A small greasy patch ringed by lysines poses a double problem: a binder has to cover the hydrocarbon while accommodating the charges around it. Here the patch lay on the helices of a bacterial methylated-DNA--[protein]-cysteine S-methyltransferase, and the binder was a nanobody. All structures and binding effects below were inferred by computation, not observed.

Target sequence: MKTNFKEKIYSLTKLIPRGKVATYGQLAKLAGHPKAARAVGVFMKNNPHAPLVPCHRVVASDGSLTGYSGRGGIDKKRQMLKDEGVSFNKEKVDLSTTSWKV

Starting nanobody: QVQLVESGGGLVQPGGSLRLSCVDSRSTISDTFRNWYRQAPGKERELVAALLDSGRTIYADSVKGRFTISRDNAKNTVYLQMRDLKPEDTAVYYCNLLFVTTVPPGPWGQGTQVTVSS

Residues are numbered sequentially along each chain, not by an antibody scheme. Each candidate was compared with the parent sequence, the best design up to that point, and its edits were carried forward only where stated.

The first candidate made V100L and T102R in CDR3, where Val100 lay against the target's Glu7 and Tyr10, and Thr102 formed a backbone hydrogen bond with its Lys14. Predicted engagement remained steady. Leu100 only grazed the target, while Arg102 kept the bond, which needs no particular side chain.

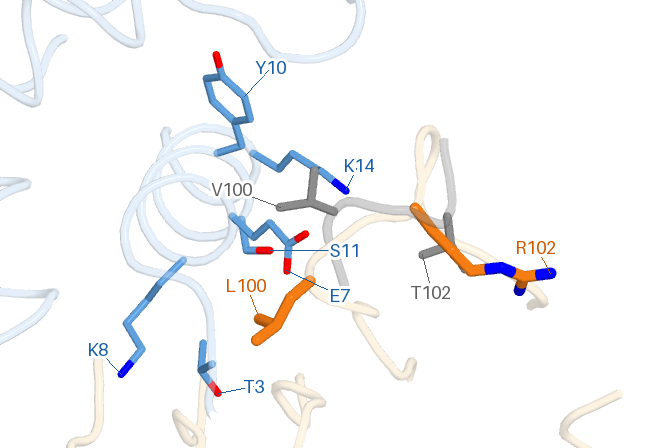
V100L and T102R near target Glu7, Tyr10 and Lys14, with old side chains gray, new ones orange and target residues blue. These views use one predicted model apiece and draw its polar contacts as dashes; the description keeps to bonds found in a majority of the models.

N35R, Y59R, L98N and T102L came next. Leu98 covered the target's Ser11, Lys14 and Leu15, Asn35 brushed Leu15, Thr102 bonded to Lys14, and Tyr59 had no steady partner. Due to these edits, the modelled interaction was undermined. No reliable binding position emerged; polar groups beside Leu15 may have been costly.

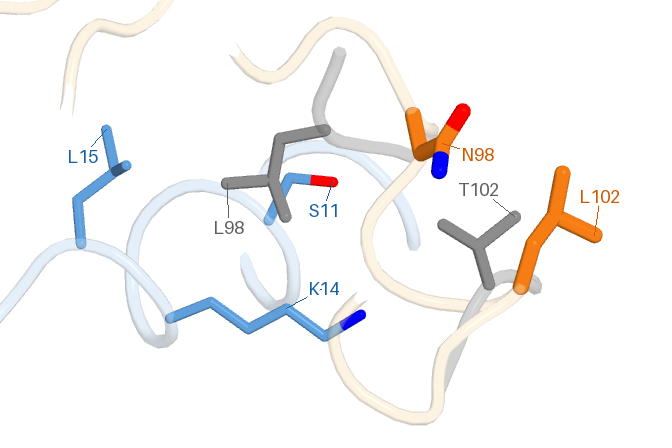
L98N and T102L, laid onto the earlier pose, with target Ser11, Lys14 and Leu15.

R56K and I58L altered CDR2. Arg56 touched the target's Leu30 and hydrogen-bonded to its Val102 backbone, while Ile58 met its Trp100 and Val102. The predicted outcome was a loss. Lys56 kept only Leu30 and Leu58 only Val102, suggesting a looser hold on the target's C-terminus.

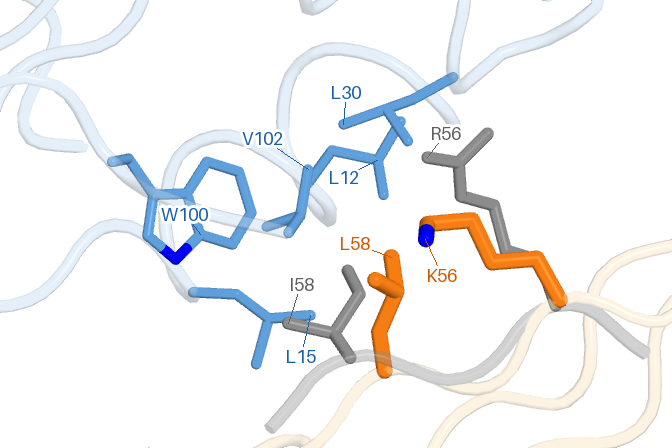
I58L and R56K with target Leu30, Trp100 and Val102.

L52R and D53N replaced a CDR2 leucine resting on the target's Leu12 and an aspartate salt-bridged to its Lys8. This variant's engagement likely faded sharply. It could not be placed with confidence, plausibly because it added positive charge near Lys8 while removing that lysine's partner.

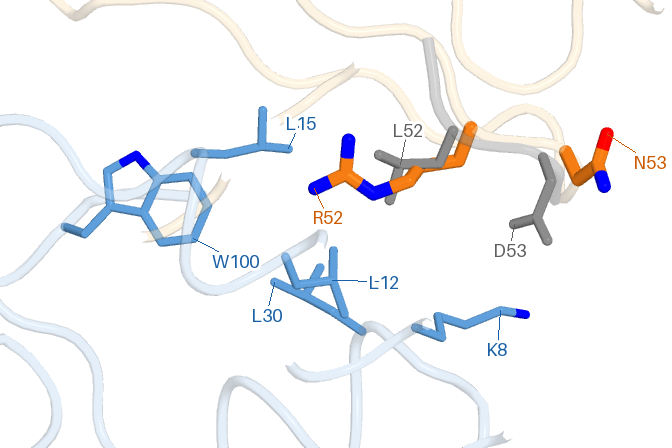
L52R and D53N, laid onto the earlier pose, with target Lys8 and Leu12.

L52Y and F99Q changed the same leucine and CDR3's Phe99, whose backbone bonded to the target's Lys14. Due to the pair, the predicted interaction was badly undermined. The model found no dependable arrangement. Tyrosine may have fitted poorly at Leu12, or the phenylalanine may have supported its loop.

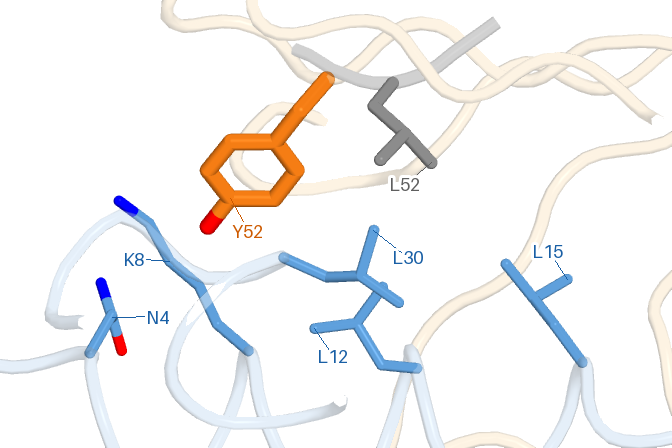
L52Y with target Lys8, Leu12 and Leu15.

L98I and T102S were conservative edits to the CDR3 residues that met the target's Lys14. The computed outcome was no real change. Ile98 still covered target Ser11 and Leu15, though both edited residues lost Lys14. Keeping hydrocarbon over Leu15 may have mattered more.

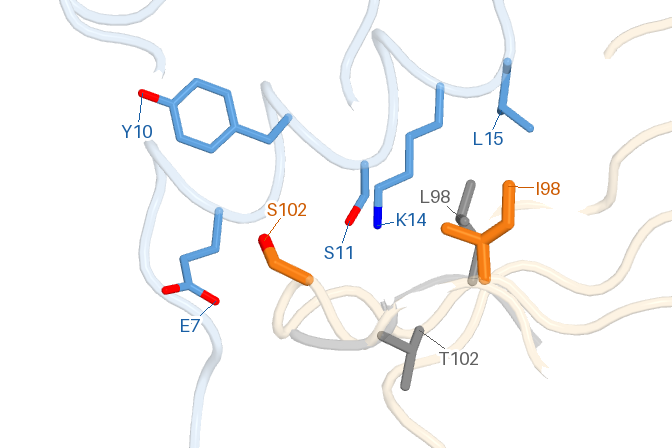
L98I and T102S with target Ser11, Lys14 and Leu15.

D31E, A50L, I58Q and L98E spanned all three CDRs. Asp31 hydrogen-bonded to the target's Thr3, Ala50 and Leu98 touched its Leu15, and Ile58 met its Trp100 and Val102. Predicted engagement faded steeply, leaving no trustworthy complex. Burying glutamate against a leucine is unfavorable, although any of the edits could have contributed.

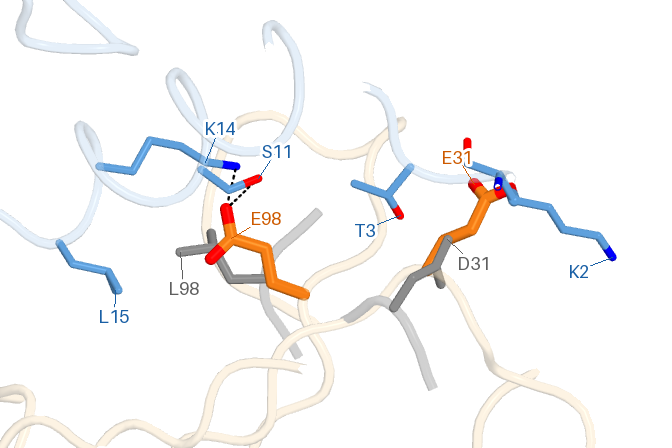
L98E and D31E with target Thr3, Lys14 and Leu15.

F33L, L52F, D53Y and F99W followed. CDR1's Phe33 spanned the target's Lys8, Ser11, Leu12 and Leu15, while Leu52, Asp53 and Phe99 held Leu12, Lys8 and Lys14 respectively. Due to these edits, the modelled interaction was severely undermined. Placement became uncertain, perhaps through crowding by larger rings and removal of the salt bridge.

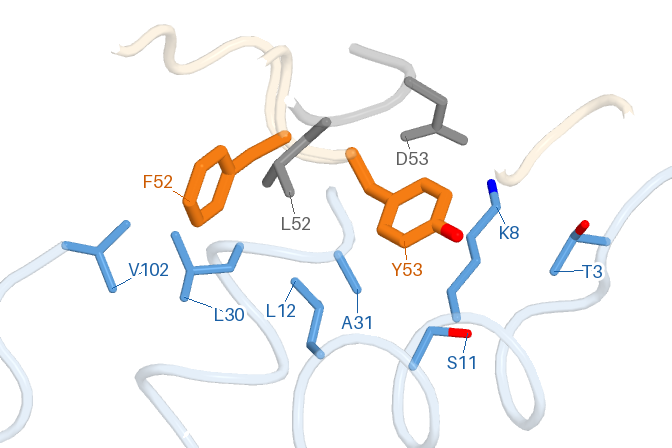
L52F and D53Y with target Lys8, Leu12 and Leu30.

A50N, Y59R, V100I and T102I changed residues meeting the target's Leu15 (Ala50), Glu7 and Tyr10 (Val100) and Lys14 (Thr102), plus the uninvolved Tyr59. The predicted outcome was a large loss. No clear binding mode remained. An amide against Leu15 was one suspect, and Arg59, present in an earlier loss, was another.

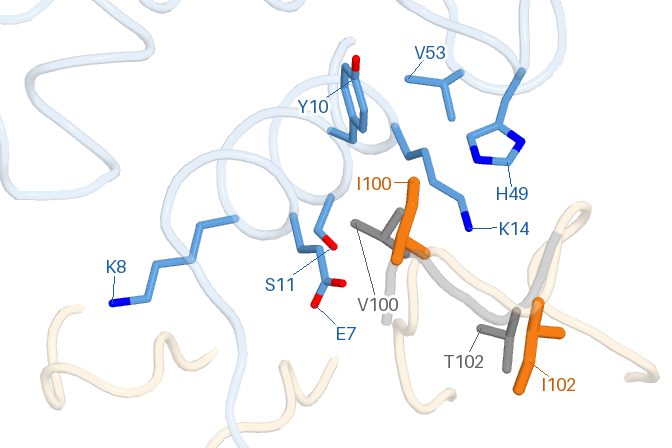
V100I and T102I with target Glu7, Tyr10 and Lys14.

D31N and P104G were then combined with V100L and T102R. Asp31 bonded to the target's Thr3, Val100 met its Glu7 and Tyr10, Thr102 held its Lys14, and Pro104 had no steady contact. Engagement likely intensified, and this became the parent sequence. Asn31 grazed target Met1 and Asn4, Leu100 reached Lys8, and Gly104 took over the backbone bond to Lys14. Since V100L and T102R had been neutral as a pair, the gain probably required D31N or P104G; glycine may have let CDR3 resettle.

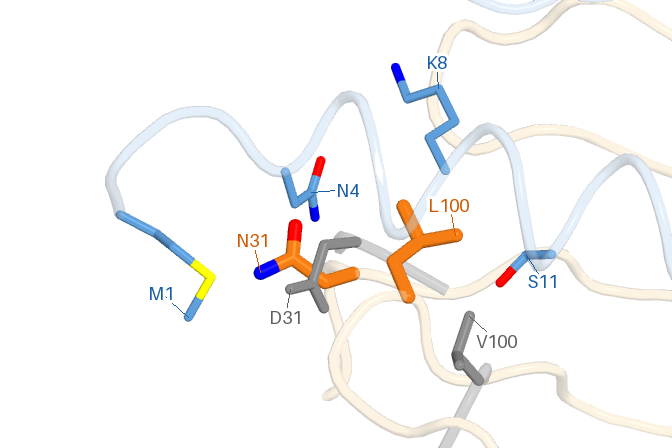
V100L and D31N, with the old binder laid onto the new pose, near target Met1, Asn4 and Lys8.

T32V changed a CDR1 residue with no steady contact, and R56K one that leaned on the target's Leu30. Due to the pair, the predicted interaction was reinforced, and both edits joined the parent sequence. Lys56 hydrogen-bonded to the target's Lys29 backbone, Val32 stayed clear, and the Lys14 bond returned to Arg102. R56K had earlier accompanied a loss, so its value apparently depended on context.

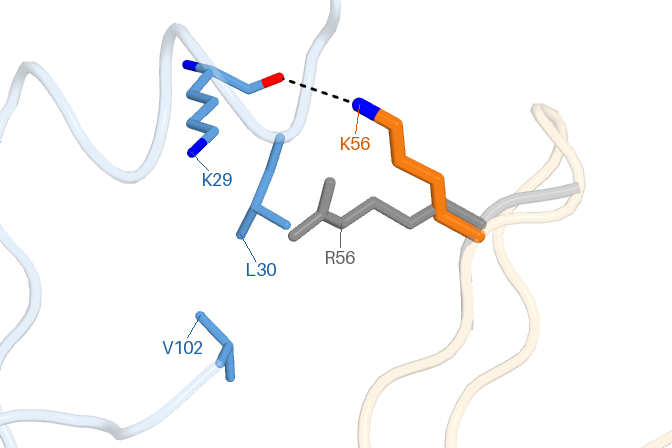
R56K with target Lys29, Leu30 and Val102.

N31Y, F33S and T101H were applied next. Asn31 now hydrogen-bonded to the target's Met1 backbone and Thr3, Phe33 covered its Ser11, Leu12 and Leu15, and Thr101 skimmed its Thr3 and Glu7. The computed outcome was a loss. His101 bonded to Glu7, but Tyr31 found no partner and Ser33 scarcely reached Leu15, probably weakening both the polar rim and the greasy center.

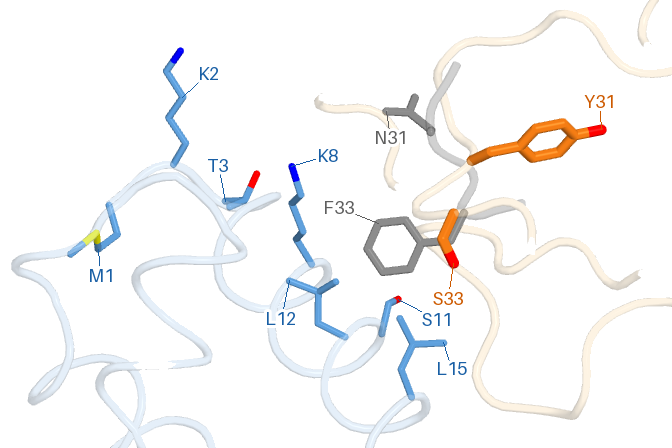
F33S and N31Y with target Met1, Thr3, Leu12 and Leu15.

N31E, K56R, L100P and R102S changed residues holding the target's Met1 and Thr3 (Asn31), Lys29 (Lys56), Thr3 (Leu100) and Lys14 (Arg102). Predicted engagement faded greatly. Glu31 lost contact, Arg56 returned to target Leu30, Pro100 shifted to Glu7, and Ser102 kept its backbone bond. Releasing the target's N-terminus was a likely part of the cost.

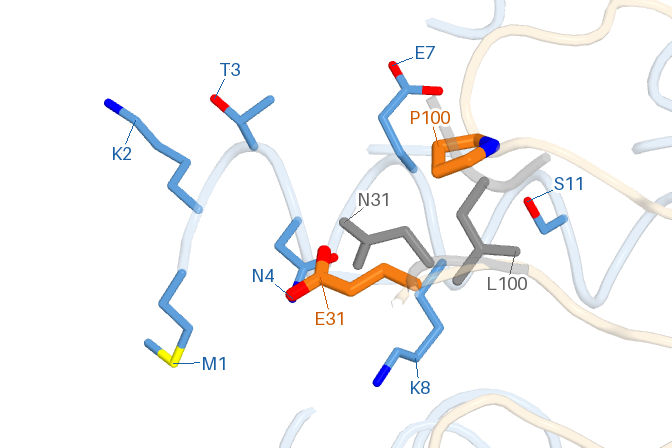
N31E and L100P with target Met1, Thr3 and Glu7.

F33L and S54T changed the ring over the target's Ser11, Leu12 and Leu15 and a CDR2 serine just reaching its Lys8. The modelled interaction was essentially undisturbed. Leu33 covered the same residues and Thr54 stayed peripheral. Position 33 thus seemed to need hydrophobic bulk more than aromaticity.

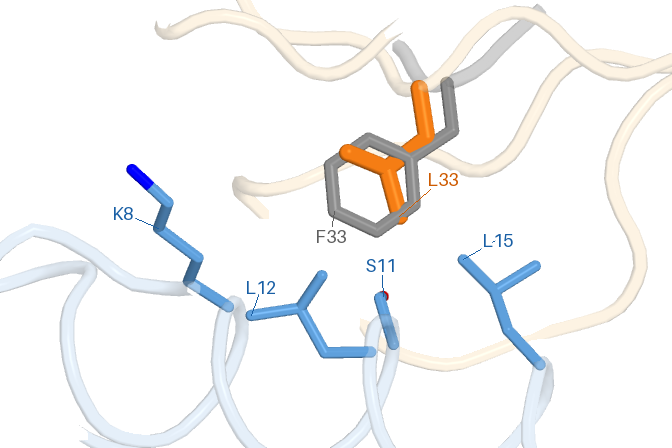
F33L with target Ser11, Leu12 and Leu15.

K56S, I58M, L100R and V103N altered both flanks. Lys56 bonded to the target's Lys29, Ile58 met its Leu30, Trp100 and Val102, Leu100 touched its Thr3, and Val103 held its Lys14, His49 and Leu52. The predicted outcome was a heavy loss. Without a credible complex, the cause stayed unclear, though two hydrophobic contact residues had turned polar.

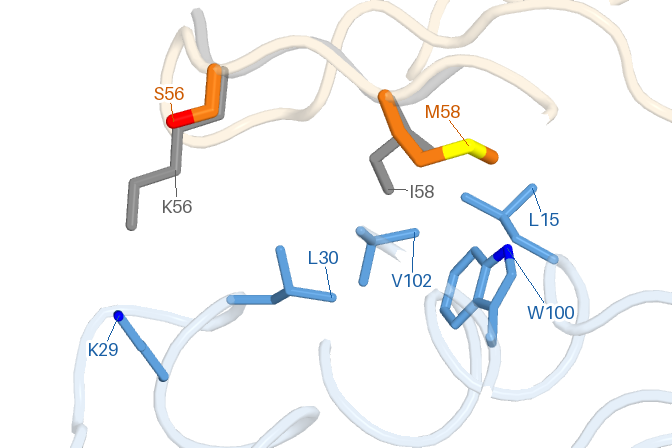
I58M and K56S, laid onto the earlier pose, with target Lys29, Leu30 and Trp100.

S54D, T57A and Y59V all lay in CDR2. Ser54 brushed the target's Lys8, Tyr59 brushed its Lys101, and Thr57 had no steady partner. Engagement likely intensified, and the edits entered the parent sequence. Asp54 formed a salt bridge with Lys8, while Ala57 and Val59 made little or no contact. The charge pair was the most plausible cause, though it was not tested alone.

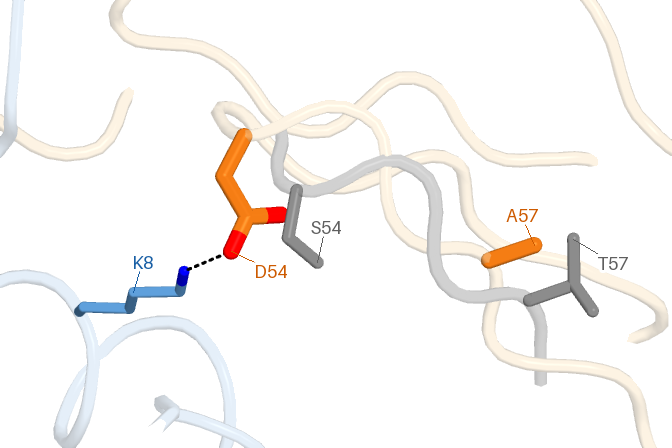
S54D and T57A with target Lys8.

I58L and L100T changed residues lying against the target's Leu30, Trp100 and Val102, and against its Thr3 and Ser11, respectively. Due to the pair, the predicted interaction was reinforced, giving a new parent sequence. Thr100 kept those contacts and added a hydrogen bond to Thr3, whose backbone Asn31 now also bound. Leu58 touched the target only lightly, so the polar network seemed the likelier explanation.

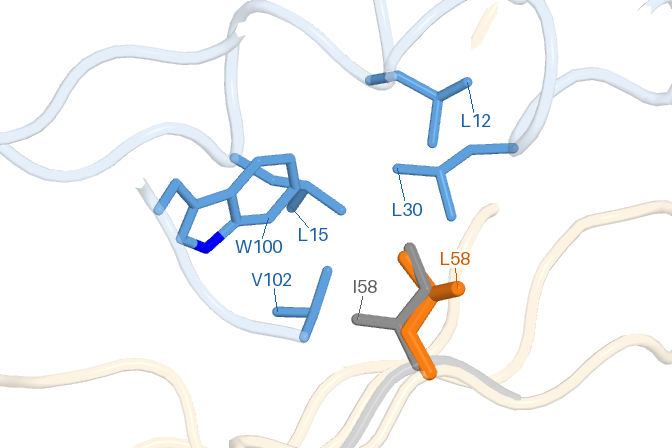
I58L with target Leu12, Leu15, Leu30 and Trp100.

N31Y, L52W, V59K and T101Y introduced larger side chains. Asn31 held the target's first three residues, Leu52 met its Lys8 and Leu12, Val59 skimmed its Val102, and Thr101 touched its Glu7. The computed outcome was a large loss. Trp52 kept its neighbors and Tyr101 spread onto target Tyr10, His49 and Val53, but Tyr31 disengaged and Asp53 lost its salt bridge. The added surface apparently could not replace those polar anchors.

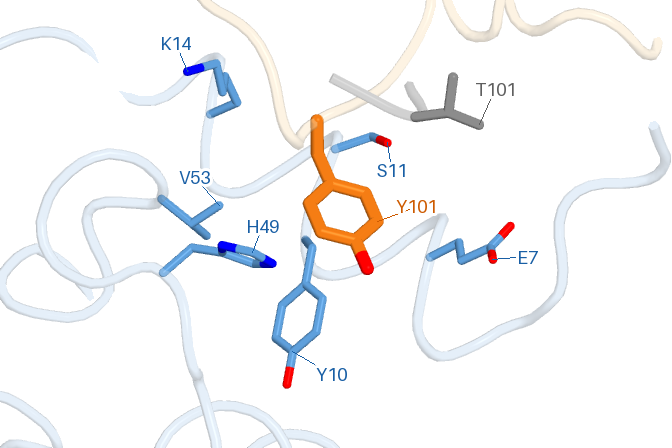
T101Y, with the old binder laid onto the new pose, near target Glu7, Tyr10, His49 and Val53.

L58Y and R102L changed a leucine loosely touching the target's Leu12, Leu15, Leu30 and Trp100, and an arginine whose backbone held its Lys14. Predicted engagement faded sharply. Leu102 kept that bond and Tyr58 gained one to the target's Leu30 backbone, while framework Lys64 lost its bond to target Val102. These modest shifts did not explain so large a drop.

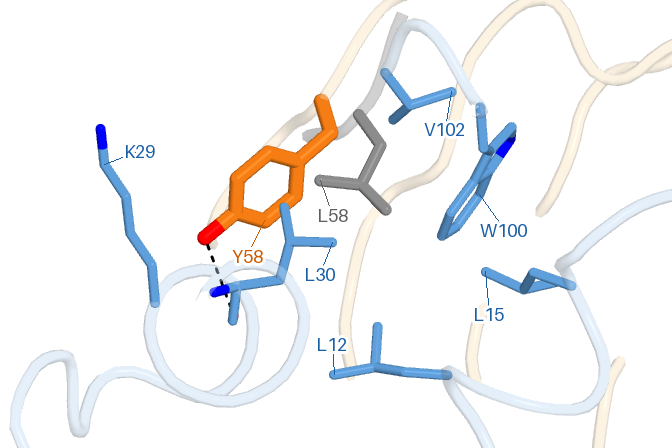
L58Y with target Leu30, Trp100 and Val102.

The best design carried D31N, T32V, S54D, R56K, T57A, I58L, Y59V, V100T, T102R and P104G. It was predicted to engage far better than the starting nanobody, with a confidently modelled interface.

Final nanobody: QVQLVESGGGLVQPGGSLRLSCVDSRSTISNVFRNWYRQAPGKERELVAALLDDGKALVADSVKGRFTISRDNAKNTVYLQMRDLKPEDTAVYYCNLLFTTRVGPGPWGQGTQVTVSS

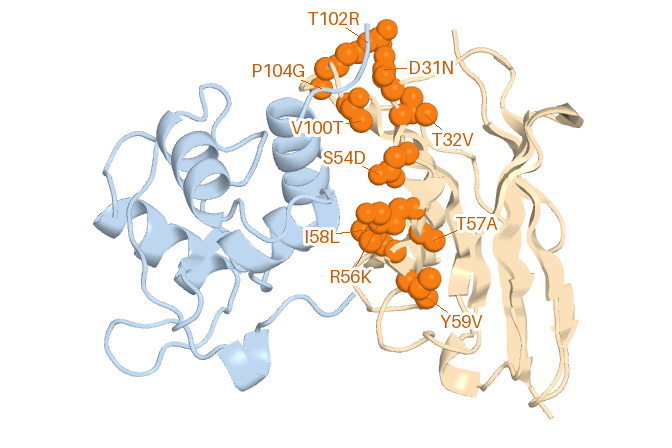
The final complex, with the target pale blue, the binder pale orange and side chains changed from the start as orange spheres.

The predictions favored a hydrophobic center, with binder Phe33, Leu47, Leu52 and Leu98 covering the target's Leu12 and Leu15. Leucine at binder position 33 and isoleucine at 98 were tolerated. Around that center, they favored short polar side chains: Asp53 and Asp54 facing the target's Lys8, and Asn31 and Thr100 hydrogen-bonding to its N-terminus, especially Thr3. The binder's backbone at Arg102 and Val103 held the target's Lys14, and framework Asp61 and Lys64 secured its C-terminus.

The predictions disfavored designs with polar replacements over the target's leucines, arginine or aromatic rings at binder position 52, tyrosine or glutamate at 31, or the loss of Asp53. Because every candidate combined several edits, these were recurring associations, not isolated effects.